Biochemist: What is the target, and where does the antibody sit?

Structural biologist: It is a transcriptional regulator, possibly just one domain. The site spans helices, strands and loops, mixing hydrophobic and charged side chains. All structures and binding effects here are computed estimates, untested by experiment.

Biochemist: The target sequence is MCCLLDALSETQGEWRHGYDLMKATGLLSGTLYPLLMRMTEQGLVEAEWREPAQPGRPARHAYRLTSAGTALARDLAGSAPGQPFKGALA

The starting Fv is VH: EVQLQESGAELVRPGTSVKMSCKAAGYTFEGYTIGWVKQRPGHGLEWIGDIFLEDGSTNYNEKFKGKATLTADTSSSTAYMQLSSLTSEDSALYYCARGDFDALGLFEYWGQGTLVTVSA VL: DIVMTQSPASLSASVGETVTITCRASENINNLLTWYQQKQGKSPQLLVYNAKYLYEGVPSRFSGSGSGTQFSLKINSLQPEDFGSYYCQHLYFYPRTFGTGTKLEIK

Numbering runs sequentially along each chain. Antibody residues carry VH or VL, and unlabelled ones are the target's. Is complex formation favoured or disfavoured by VH T33I/A103S?

Structural biologist: Favoured, in the prediction, so this mutant becomes the incumbent. VH A103 in CDR-H3 only grazes W49, P58 and A59, whereas serine's hydroxyl allows a hydrogen bond to the A59 backbone. That may explain the gain, though VH position 33, without steady contact either way, could contribute indirectly.

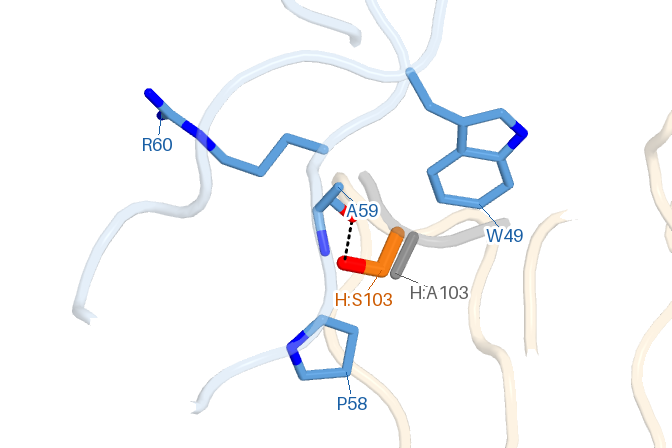
VH A103S near W49, P58 and A59, with the old side chain gray, the new orange and target residues blue. Throughout, dashed lines are the polar contacts of just the one model drawn; the description keeps to bonds found in a majority of the models.

Biochemist: Does the antibody bind better with VL N50M/E56Q?

Structural biologist: No, predicted binding is worse. In CDR-L2, methionine still touches W49 but loses the asparagine's hydrogen bond to it, the likeliest cost. VL Q56 lies against G56 as the glutamate does.

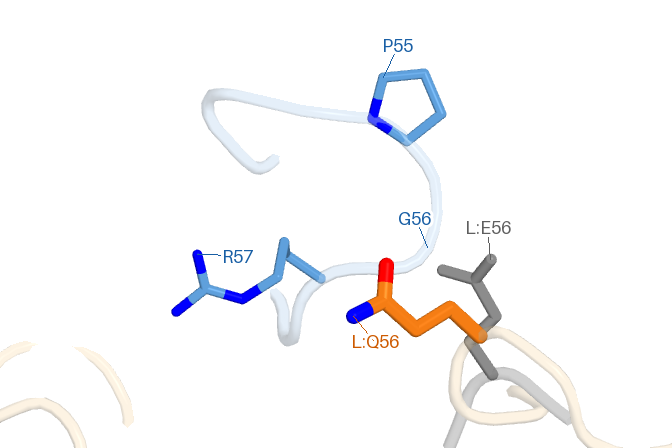
VL E56Q beside P55, G56 and R57.

Biochemist: Summarise the binding consequence of VH G31L/VL Y92F.

Structural biologist: Enhanced predicted binding, and both substitutions are kept. In CDR-H1, leucine rests against Y19, which glycine hardly reaches. In CDR-L3, phenylalanine gives up tyrosine's hydrogen bond to E41 but contacts both M37 and E41. Added nonpolar contact plausibly outweighs that loss.

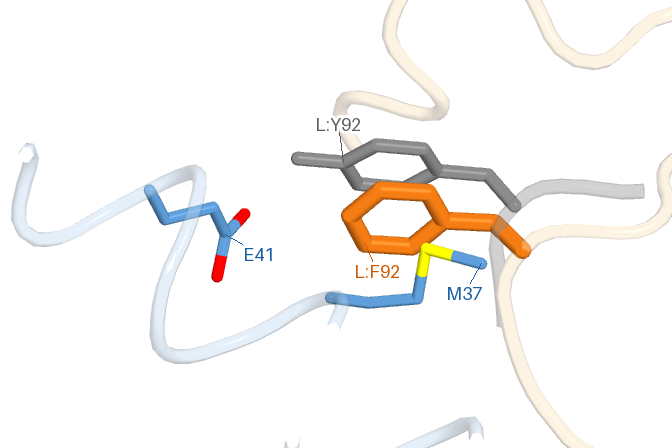
VL Y92F beside M37 and E41.

Biochemist: Does VH D102R/VL Y55R do anything to binding?

Structural biologist: Yes, it greatly weakens predicted binding, leaving no reliable pose. In the incumbent, VH D102 hydrogen-bonds to the backbone of G18, Y19 and H61, and VL Y55 covers P58. Arginine cannot replace a carboxylate as an acceptor, and R57 and R60 may repel the new charges.

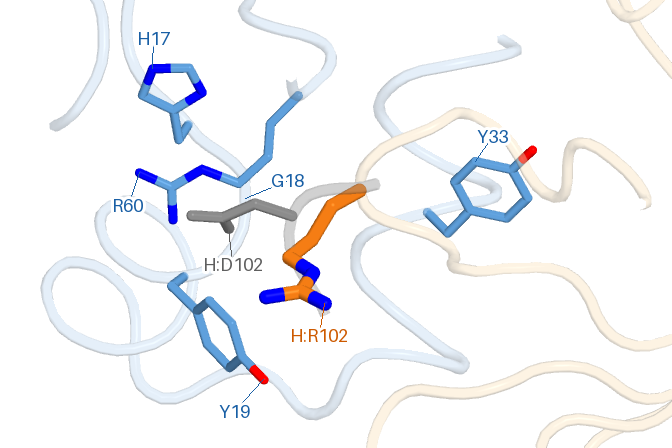
VH D102R among H17, G18, Y19 and R60.

Biochemist: Is VL N31S/L32F likely to hurt the interaction?

Structural biologist: Yes, badly, according to the model. VL L32 in CDR-L1 nestles among M37, W49 and H61, while phenylalanine keeps only H61, perhaps because its rigid ring fits poorly. VL position 31 has no stable contact before or after.

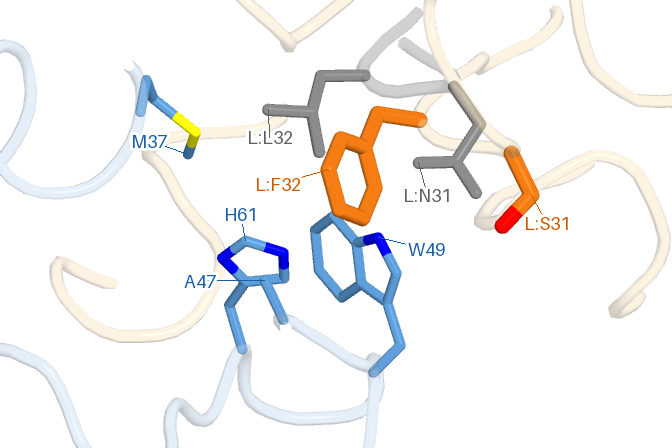
VL N31S/L32F near M37, W49 and H61.

Biochemist: Is the complex favoured by VH D100Y/VL L32D?

Structural biologist: It is predicted to be strongly disfavoured. VH position 100 trades a salt bridge with R57 for contact with R60. VL D32 hydrogen-bonds to W49 but loses M37 and H61, and a charge probably suits this hydrophobic patch poorly.

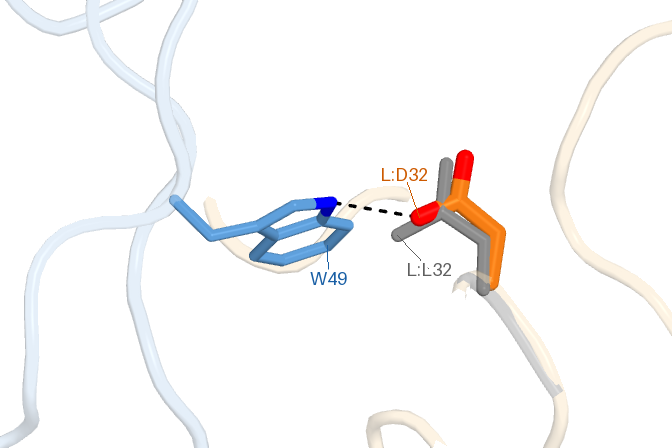
VL L32D beside W49, with the old binder laid onto the new pose.

Biochemist: Does VH F52E/VL Y55F bind better?

Structural biologist: No, far worse in the prediction, with no trustworthy placement. VH F52 in CDR-H2 normally sits against Y19 and M22, an unpromising surface for glutamate. The VL substitution removes only a hydroxyl from the ring at P58, so it seems the milder change.

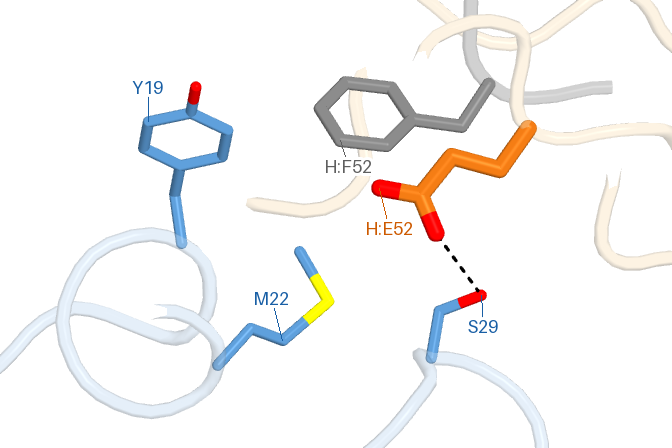
VH F52E near Y19, M22 and S29.

Biochemist: What is the consequence of VH F52L/VL L32M?

Structural biologist: Sharply reduced predicted binding. VH L52 keeps M22 but loses Y19, while VL M32 keeps M37 and H61 but loses W49. Both remain hydrophobic, suggesting that shape matters too.

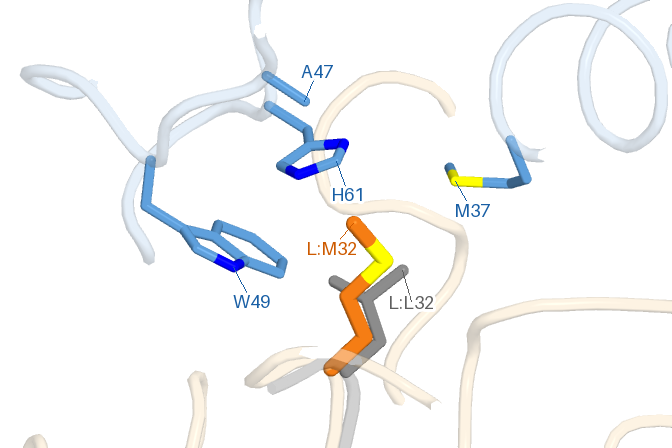
VL L32M among M37, W49 and H61.

Biochemist: Does VH S57I/VL F92Y affect binding at all?

Structural biologist: Yes, computed binding falls steeply, and the pose becomes uncertain. Tyrosine at VL position 92, by M37 and E41, is accommodated in earlier designs. Suspicion therefore falls on the bulkier, branched isoleucine replacing VH S57 against L28.

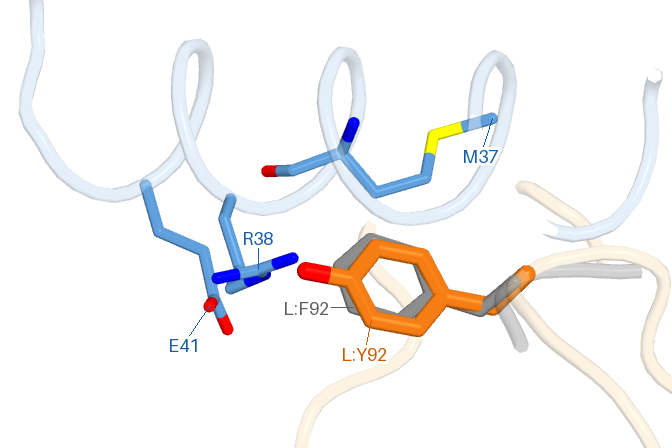
VL F92Y near M37, R38 and E41, with the mutant laid onto the earlier design's pose.

Biochemist: Is VH S57N/L106D likely to hurt?

Structural biologist: Yes, the predicted damage is large, and no convincing complex emerges. VH L106 in CDR-H3 lies against W49 and P58, where burying aspartate would probably be costly. Enlarging VH S57 beside L28 may also contribute.

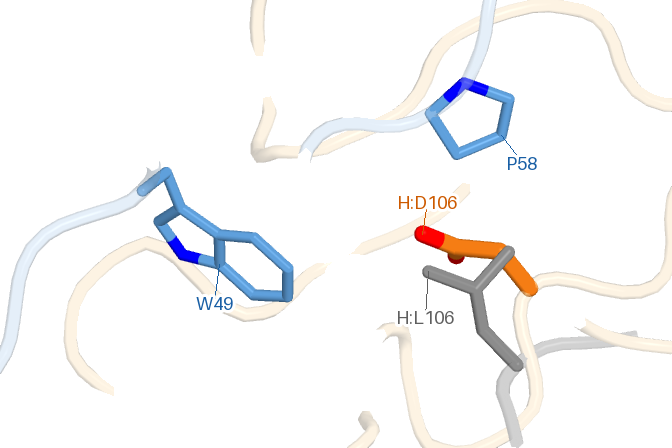
VH L106D beside W49 and P58.

Biochemist: Is complex formation favoured or disfavoured by VH E54G/E108D?

Structural biologist: Heavily disfavoured in the model. Glycine removes the hydrogen bond and packing between VH E54 and Y19, along with the salt bridge to K23. The shorter VH D108 loses the bridge to R57 and scarcely reaches P58. Either loss could matter.

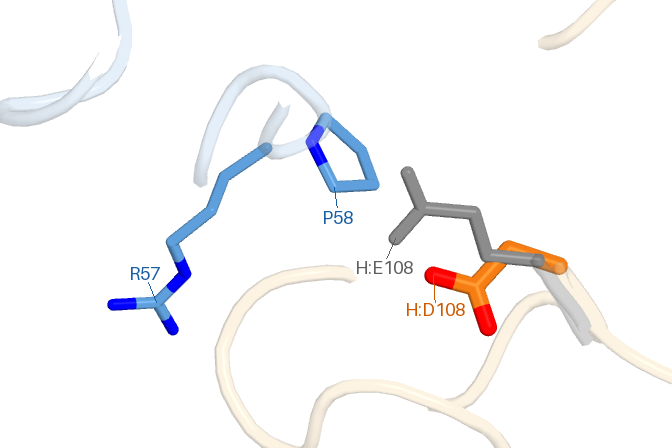
VH E108D beside R57 and P58.

Biochemist: Does the antibody bind better with VL Y55H/R96L?

Structural biologist: No, predicted binding is much worse. The smaller, more polar histidine loses tyrosine's contact with P58. VL R96 only brushes Y33 and leucine has no lasting contact, though an indirect effect on the loops is possible.

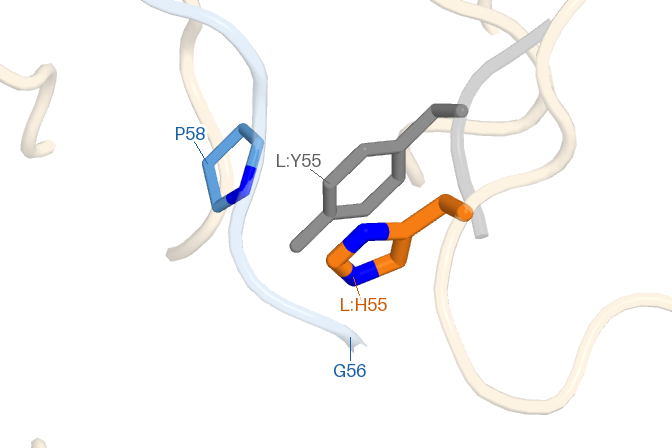
VL Y55H near G56 and P58.

Biochemist: Summarise the effect of VH E108D/VL F93D.

Structural biologist: Enhanced binding is predicted, making this the incumbent. VL position 93 in CDR-L3 exchanges packing against P34, M37 and R38 for a salt bridge with R38, a plausible source of the gain. Here VH D108 does bridge to R57, although VH D100 stops doing so. Its tolerance points to VH E54G as the larger problem in their earlier pairing.

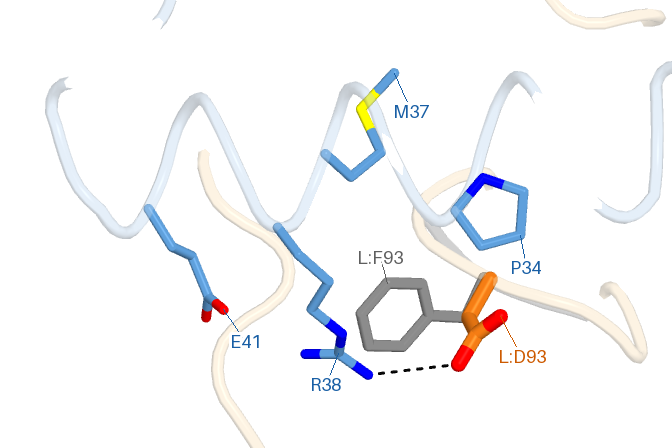
VL F93D near P34, M37 and R38.

Biochemist: Does VH S57D/L106I do anything to binding?

Structural biologist: Yes, it weakens it greatly in the model. VH D57 gains firmer contact with L28 and a hydrogen bond to the G30 backbone, but VH N59 loses its bonds to S29 and G30. VH I106 still meets W49 and P58, so the aspartate looks more suspect.

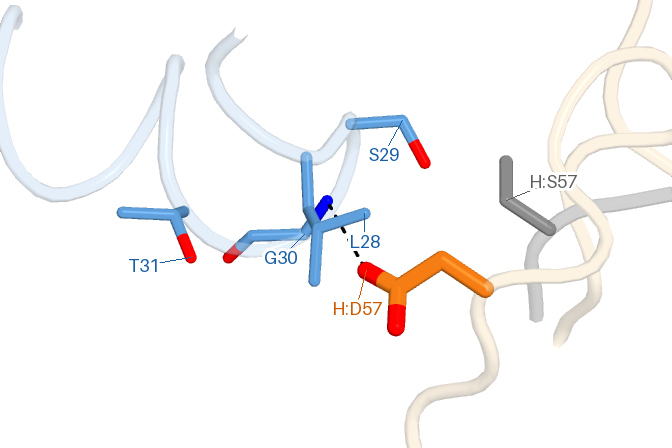
VH S57D beside L28, S29 and G30.

Biochemist: Would VH E54G/S57D hurt the interaction?

Structural biologist: Yes, severely, as predicted. Glycine again forfeits Y19 and K23, and VH L31 also leaves Y19. VH D57 reaches G30 while VH N59 again loses its hydrogen bonds. New bonds from VH D55 to S29 apparently cannot compensate.

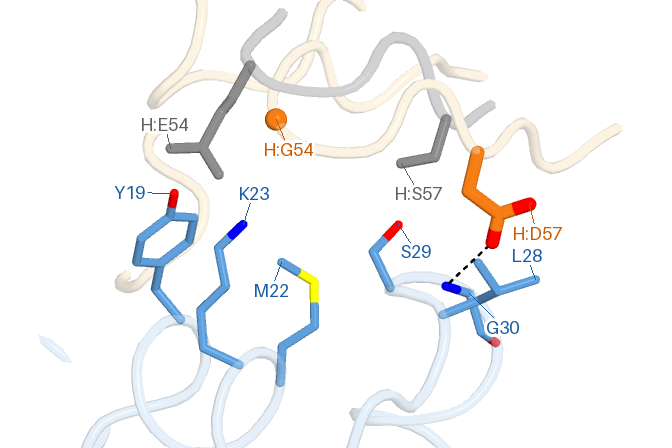
VH E54G/S57D near Y19, K23, L28 and G30.

Biochemist: Is the complex favoured or disfavoured by VH F29I/VL N31T?

Structural biologist: Neither; predicted binding is about the same, and the incumbent stays. Both CDR1 positions lack steady target contact before and after, and salt bridges elsewhere come and go.

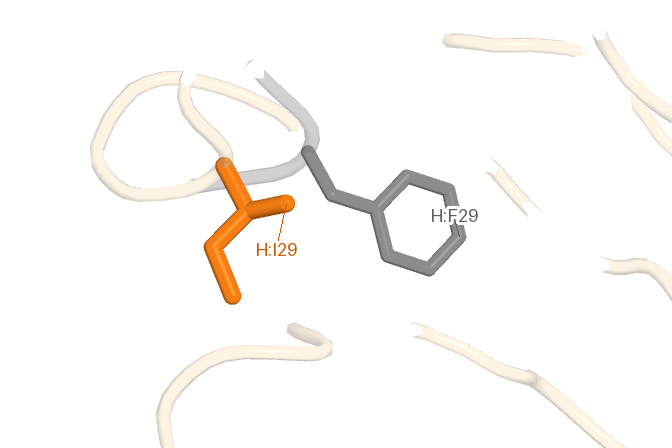
VH F29I, with no target residue close enough to draw.

Biochemist: Does VH G56R/S57D bind better?

Structural biologist: No, the prediction is far worse. VH position 56 has no stable contact as either residue, though losing glycine could strain CDR-H2. VH D57 once more takes the G30 backbone as VH N59 lets go. That recurring pattern implicates the aspartate, although it never appears alone.

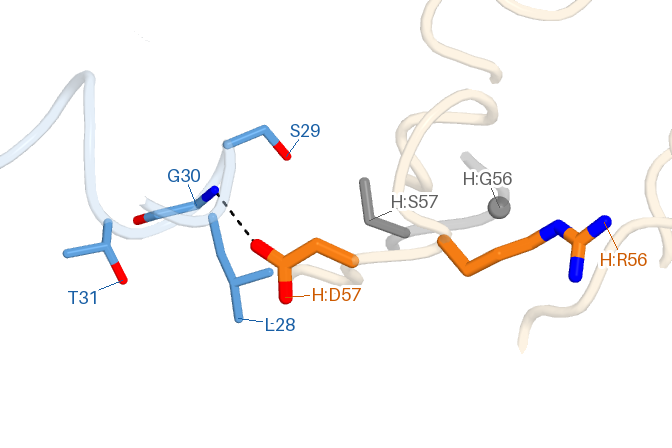
VH G56R/S57D near L28, S29 and G30.

Biochemist: And the binding consequence of VL N30L/L32R?

Structural biologist: Greatly reduced in the prediction, without a dependable pose. VL N30 only skims M37, T40 and E41. Putting a long, charged arginine where VL L32 meets M37 and W49 is the likelier cause.

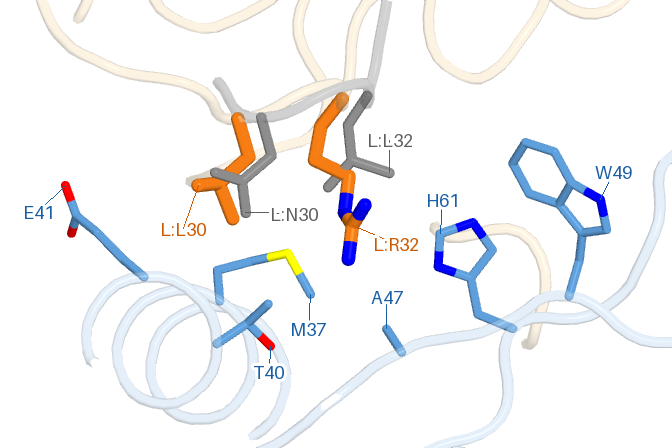
VL N30L/L32R near M37, E41 and W49.

Biochemist: Which design is best overall?

Structural biologist: The one carrying VH G31L/T33I/A103S/E108D and VL Y92F/F93D. Its interface is modelled with confidence, and its predicted binding is far better than the starting antibody's.

Its sequence is VH: EVQLQESGAELVRPGTSVKMSCKAAGYTFELYIIGWVKQRPGHGLEWIGDIFLEDGSTNYNEKFKGKATLTADTSSSTAYMQLSSLTSEDSALYYCARGDFDSLGLFDYWGQGTLVTVSA VL: DIVMTQSPASLSASVGETVTITCRASENINNLLTWYQQKQGKSPQLLVYNAKYLYEGVPSRFSGSGSGTQFSLKINSLQPEDFGSYYCQHLFDYPRTFGTGTKLEIK

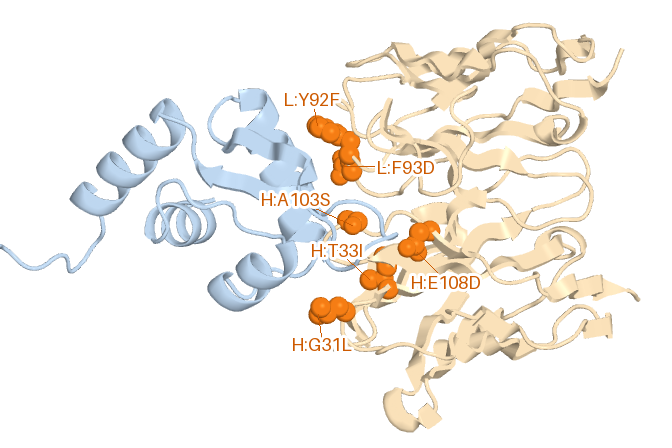
The final complex, with the target pale blue, the binder pale orange and side chains that differ from the start as orange spheres.

Biochemist: What does this target want from a binder?

Structural biologist: The predictions favour well-fitted hydrophobic side chains: VH L31, F52 and F101 around Y19, VH L104 and VL L32 at M37 and W49, VL F92 at M37, and VH L106 and VL Y55 at P58. Acids suit the basic residues, with VH E54 at K23, VH D108 at R57 and VL D93 at R38. Short polar side chains supply hydrogen bonds, from VH D102 and S103 to the target backbone, VH N59 to S29 and G30, and VL N50 to W49.

They disfavour charges in the hydrophobic patches, arginine near R57 and R60, removing the VH E54 side chain, replacing VH S57 with larger residues, and even hydrophobic swaps at VH F52 or VL L32. Every mutant carries paired substitutions, so these preferences for single positions remain inferences.